The starting design was a 70-residue minibinder that lay with two helices and their connecting loop against a VOC family protein from Leclercia. All structures and binding outcomes here were computed, and none was measured in an assay.

Target sequence: MKKTDCHGCAFRIESQTVPQAHVSLGGVRAGESSFLKENKMMAVTTGVQHIGLAVSKLEESAAFFTRILGWEEVKRREDYPAIFVRDNALTITLWKTQTDDPVEFNRKTNVGLHHLALRVENKADLFQLLEVLKANQIEIEFEPTVIREGPSMHMMCYDPSGIRIEFYYPGQG

Starting binder sequence: QKPSLSDPEDRPRGRALLEQYLRVYRELQASGSANGITLAETVEAVINRLARRYGDKAAARRFVDEVLAE

The binder's first helix ran along a target helix, with Tyr21 against Ala124, Asp125 and Gln128, and Val24 and Leu28 against Phe127. The binder's loop residue Ile37 touched target Lys123, Ala124 and Phe127, while Ala45 and Asn48 on its second helix met the target loop carrying Asn122. Each round altered the parent sequence, the best design up to that point.

## Round 1: Y21A+I37V

Y21A+I37V made the modelled interaction far weaker. No reliable pose emerged. Alanine lacks the ring and hydroxyl with which Tyr21 had packed on the target helix and hydrogen-bonded to Asp125, and valine shortened the loop side chain facing Phe127. Either change could have been responsible.

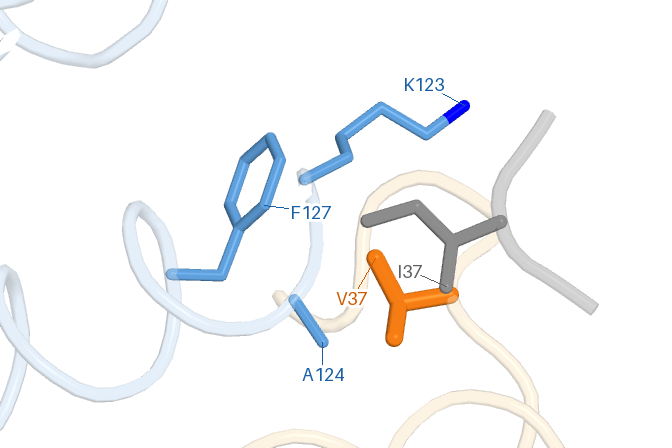
I37V beside target Lys123, Ala124 and Phe127, with the old side chain gray, the new one orange and target residues blue. The close-ups each come from a single predicted structure, whose polar contacts are dashed; the text follows the consensus of the predictions, so the two can differ.

## Round 2: Y21R+R49K

Y21R+R49K brought a large predicted loss. The binder had no convincing placement. Arginine might in principle pair with target Asp125, but it is more flexible than tyrosine. Since Arg49 on the second helix had only grazed the target, losing Tyr21 seemed the likelier cause.

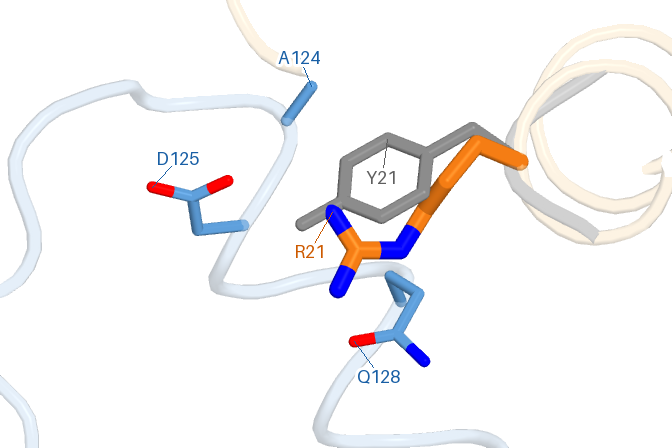
Y21R, overlaid on the parent's pose, near target Ala124, Asp125 and Gln128.

## Round 3: L28A+N48Q

With L28A+N48Q, the modelled interaction weakened. Ala28 no longer reached target Phe127, and the longer Gln48 kept the hydrogen bond to Asn122 but lost the packing on Glu121. Binder residues 20 and 24 also stopped packing on Gln128, suggesting a looser fit despite a new contact from Arg52 to target Asn88.

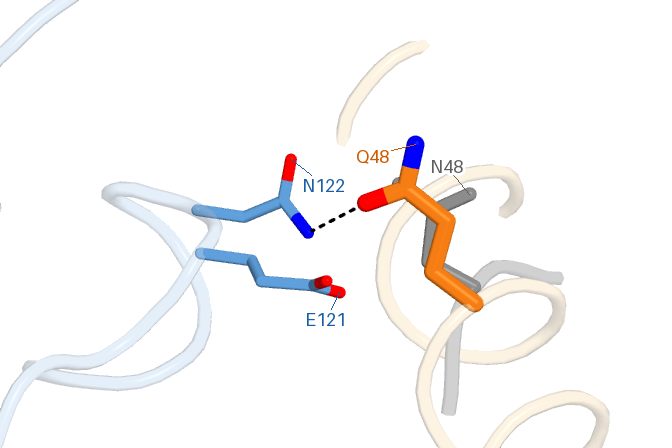
N48Q beside target Glu121 and Asn122.

## Round 4: I37V+A45G

I37V+A45G left predicted binding about level, so the parent stayed. Val37 kept target Ala124 and Phe127 but released Lys123, which formed a salt bridge with binder Glu41. Gly45 hardly reached Asn122. That valine was tolerated here pointed to Y21A as the main problem in round 1.

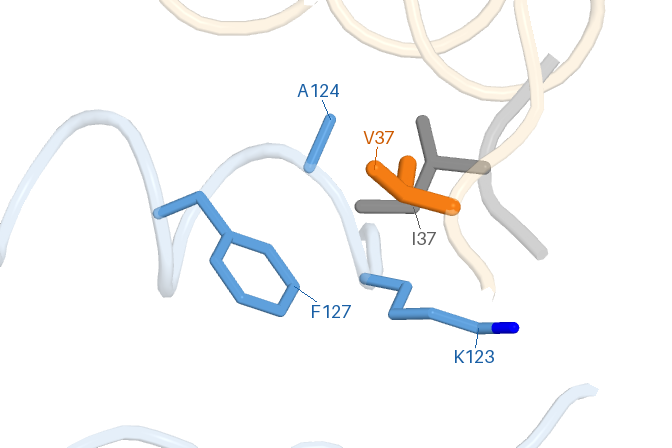
I37V with target Lys123, Ala124 and Phe127.

## Round 5: Q20L+R23Y

Q20L+R23Y produced no clear predicted gain or loss and was not kept. On the first helix, Leu20 traded a hydrogen bond to target Gln128 for hydrophobic contact with Val132, and Tyr23 gave up the salt bridge to Glu131. Binder Glu27 no longer sat near that like charge, which may have offset the lost bonds.

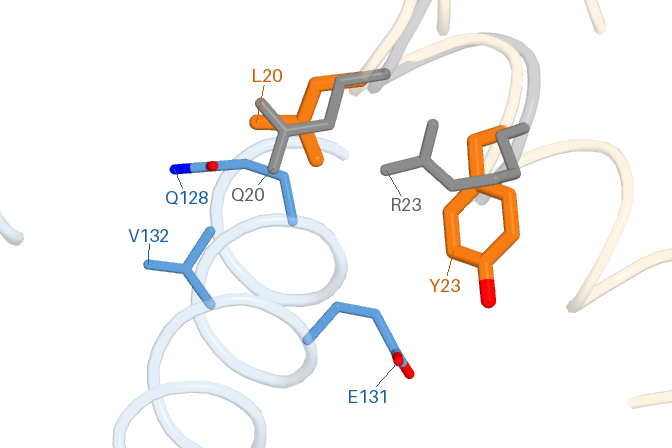
Q20L and R23Y near target Gln128, Glu131 and Val132.

## Round 6: Y21E+R49P

The modelled interaction became much weaker with Y21E+R49P. No dependable pose was found. Glutamate would place a negative charge near target Asp125, where tyrosine had formed a hydrogen bond, and proline could disrupt the binder's second helix.

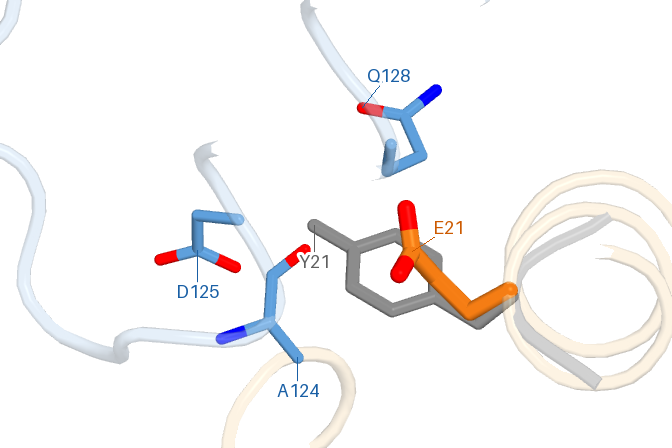
Y21E, overlaid on the parent's pose, near target Ala124, Asp125 and Gln128.

## Round 7: Q20R+G32Y

Q20R+G32Y strengthened the modelled interaction and became the parent sequence. Gly32 had made no lasting contact, whereas Tyr32 packed on target Phe127, as neighbouring Ser31 now did too. Arg20 still lay against Gln128 but without the hydrogen bond. Covering the aromatic Phe127 was a plausible benefit, though the changes were not separated.

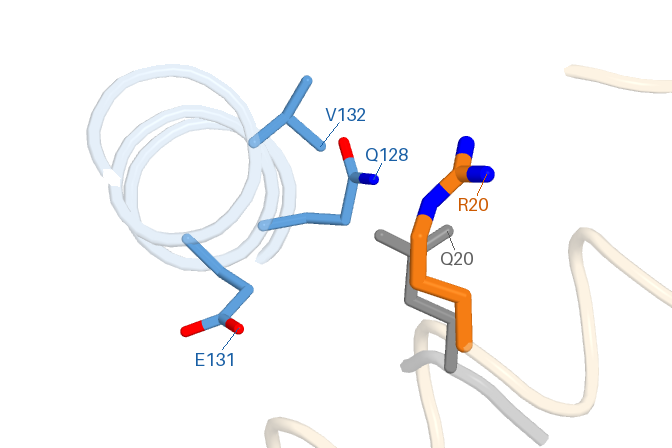
Q20R near target Gln128, Glu131 and Val132.

## Round 8: Y32F+N48W

A large predicted loss followed Y32F+N48W. The model could not place the binder with confidence. Phenylalanine preserved the ring that had met target Phe127, whereas tryptophan replaced a small amide, hydrogen-bonded to Asn122, with a bulky side chain that may not have fitted.

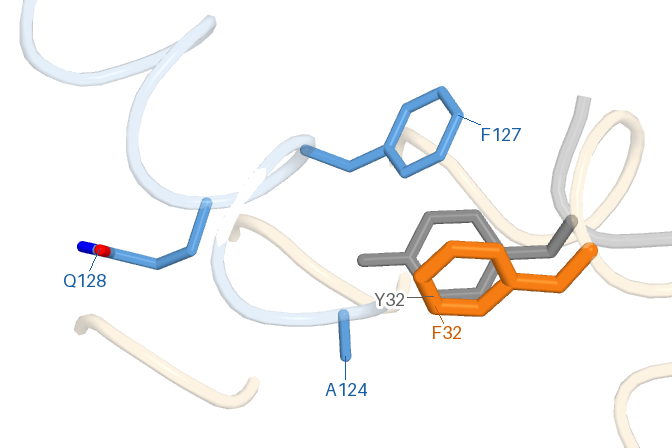
Y32F, overlaid on the parent's pose, near target Ala124, Phe127 and Gln128.

## Round 9: V24I+Q29K+S31V

V24I+Q29K+S31V gave a predicted gain, and all three first-helix changes were carried forward. Residue 24 shifted from target Phe127 to Gln128 while keeping Glu131. Val31 offered Phe127 a more hydrophobic surface than serine had, and position 29 stayed out of contact. Binder Tyr21 and Tyr32 gained hydrogen bonds to Gln128, although Tyr21 packed less widely. No single change could be credited.

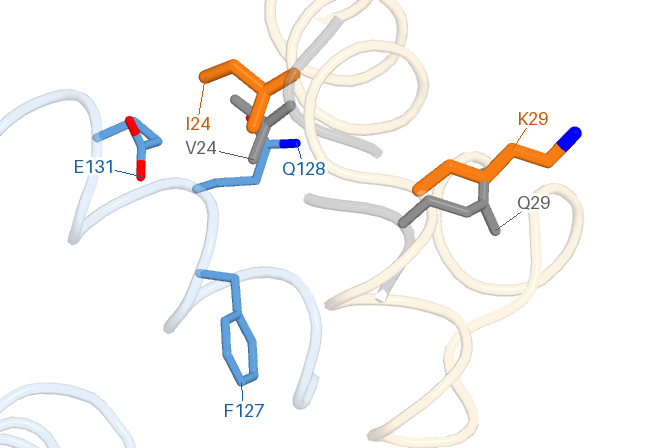
V24I and Q29K, shown with target Phe127, Gln128 and Glu131.

## Round 10: I24V+Y32G

I24V+Y32G sharply weakened the modelled interaction. Val24 still touched target Gln128 and Glu131 and regained Phe127. Gly32, however, lost both the packing on Phe127 and the hydrogen bond to Gln128, and binder Val31 also left Phe127. Glycine may have destabilized the helix as well.

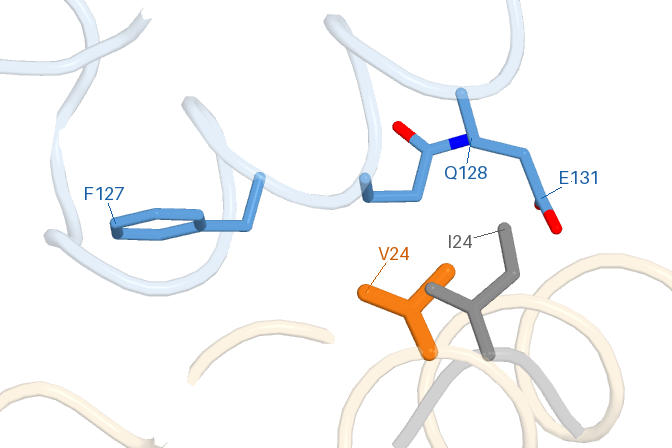
I24V beside target Phe127, Gln128 and Glu131.

## Round 11: R20T+L28K

The modelled interaction grew stronger with R20T+L28K, which became the new parent. Leu28 had by then been resting against target Glu131, and lysine kept that packing while adding a salt bridge. Thr20 gave up Val132 and only brushed Gln128. The charge pairing plausibly outweighed this and the loss of two hydrogen bonds to Gln128.

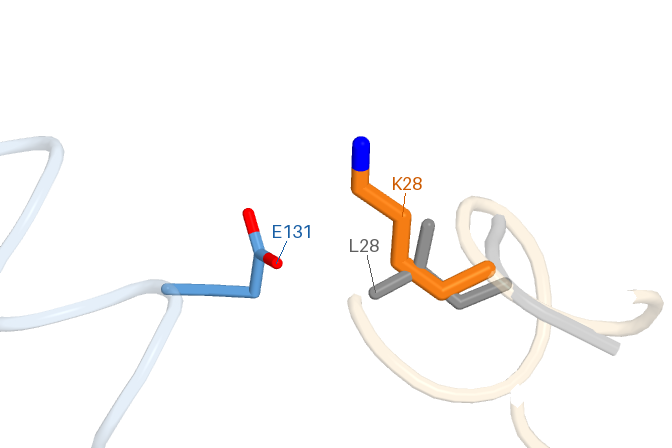
L28K beside target Glu131.

## Round 12: I24V+Y32F

Predicted binding was essentially unchanged by I24V+Y32F, and the parent was retained. Val24 kept the same target partners as isoleucine, and Phe32 packed on both Phe127 and Gln128. The ring at position 32 thus seemed to matter more than its hydroxyl, implicating Y32G in round 10 and N48W in round 8.

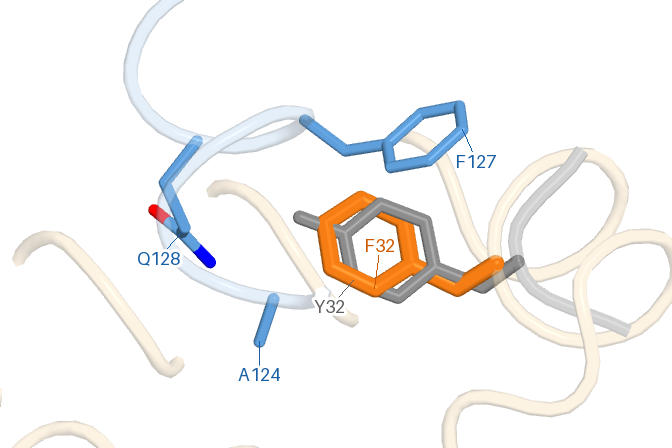
Y32F with target Ala124, Phe127 and Gln128.

## Round 13: I24L+I37V+A45P

I24L+I37V+A45P caused a steep predicted loss. Leu24 swapped target Gln128 for Phe127, Val37 held only Lys123, and Pro45 touched Asp125 as well as Asn122. The binder's Lys28 salt bridge and Asn48 hydrogen bond both disappeared. Proline may have distorted the second helix, but its share was uncertain.

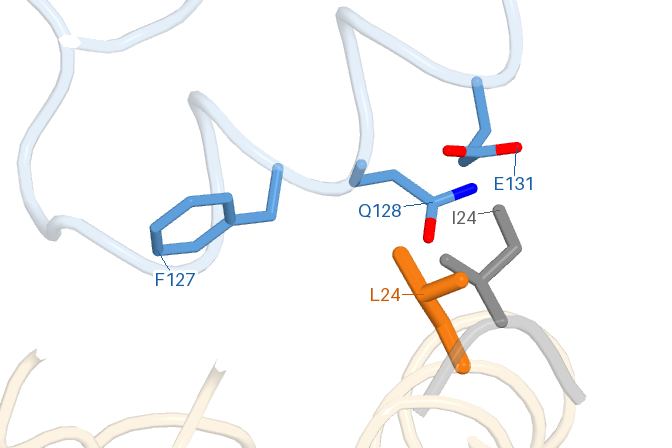
I24L beside target Phe127, Gln128 and Glu131.

## Round 14: K28M+A45I

K28M+A45I left the modelled interaction much weaker. Met28 packed on target Phe127 and Glu131 but could not form a salt bridge, and binder Glu27 came close to Glu131 again. Ile45 still touched Asn122, yet binder Asn48 lost both Glu121 and Asn122, as though the branched side chain had pushed the helix away.

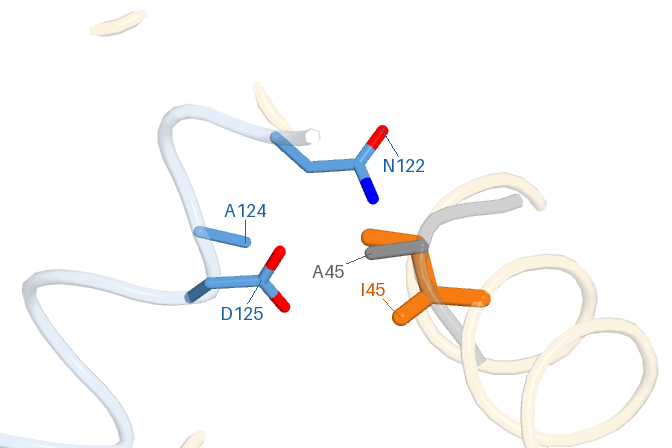
A45I near target Asn122, Ala124 and Asp125.

## Round 15: Y21T+K28R+A45Y

For Y21T+K28R+A45Y, the predicted loss was large. No trustworthy pose remained. Arg28 preserved the positive charge, but threonine was probably too short to replace Tyr21 at target Asp125 and Gln128, and Tyr45 may have crowded Asn122.

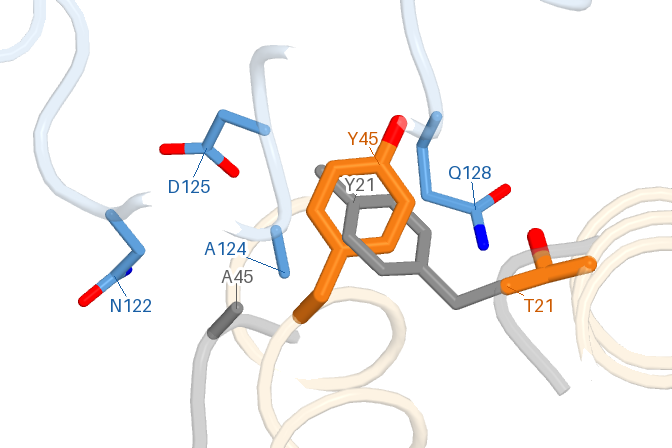
A45Y and Y21T near target Asn122, Ala124, Asp125 and Gln128.

## Round 16: N35Y+I37K+R52S

N35Y+I37K+R52S greatly weakened the modelled interaction. The binder found no settled position. Tyrosine added bulk where Asn35 had made a backbone hydrogen bond to target Lys123, and Lys37 would bring a like charge near that lysine. Serine removed the salt bridge that Arg52 had formed with target Glu121. Any of these could have contributed.

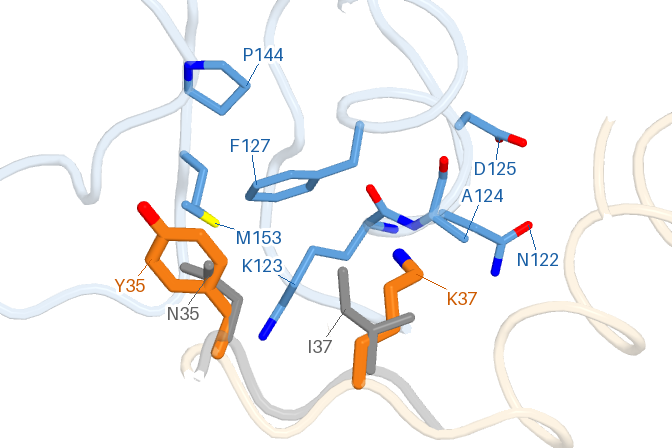
I37K and N35Y, overlaid on the parent's pose, near target Asn122, Lys123, Ala124, Asp125, Phe127, Pro144 and Met153.

## Round 17: Y32R+R52L

Y32R+R52L led to a heavy predicted loss. The pose was again unreliable. Arginine replaced the ring that had covered target Phe127, while uncharged Leu52 could not pair with Glu121, so both binder helices may have lost support.

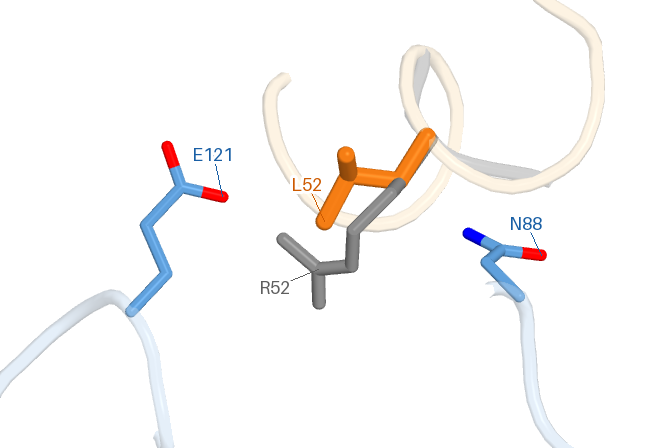
R52L, overlaid on the parent's pose, near target Asn88 and Glu121.

## Round 18: I24L+N35T

The modelled interaction got weaker with I24L+N35T. Thr35 kept the backbone hydrogen bond to target Lys123 but left Phe127 for Val146 and Met153. Leu24 lost Glu131, and so did binder Lys28, although Arg23 picked up a salt bridge there. Both variants with Leu24 had lost the Lys28 pairing, hinting that leucine altered how this helix sat.

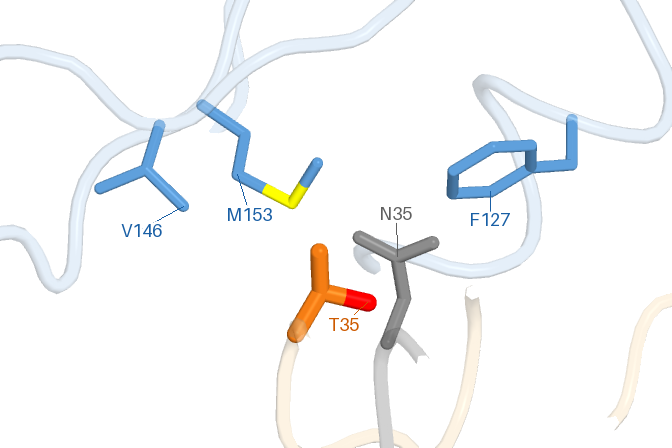
N35T near target Phe127, Val146 and Met153.

## What the predictions favored

The best design was the round 11 parent, which carried Q20T+V24I+L28K+Q29K+S31V+G32Y relative to the start. Its predicted binding was far stronger, and its interface was modelled with confidence.

Final binder sequence: QKPSLSDPEDRPRGRALLETYLRIYREKKAVYSANGITLAETVEAVINRLARRYGDKAAARRFVDEVLAE

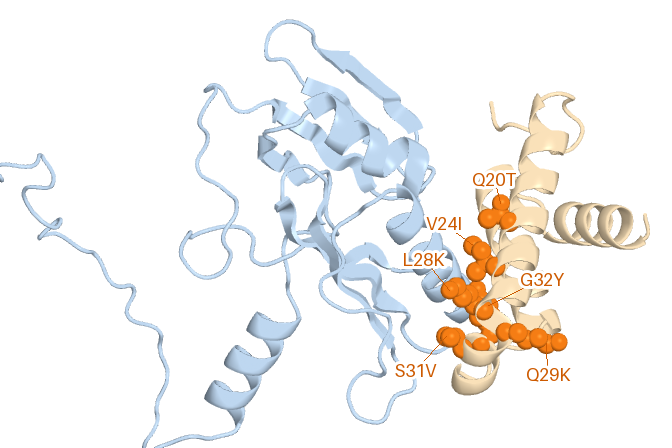
The final complex, with the target pale blue, the binder pale orange and side chains that differ from the start as orange spheres.

Along the target helix, the predictions favored covering Phe127 with an aromatic ring at binder position 32, supported by Val31, Asn35 and Ile37. They favored Tyr21 against target Asp125 and Gln128, isoleucine or valine at 24, and lysine at 28 to pair with Glu131. Facing the target loop at Glu121 and Asn122, they favored a small residue at 45, the compact amide of Asn48 and the positive charge of Arg52.

The predictions disfavored replacing Tyr21 or Arg52, removing the ring at 32, using leucine at 24, adding bulk at 45 or 48, and putting proline in the second helix. Because every round combined changes, each of these preferences remained an inference.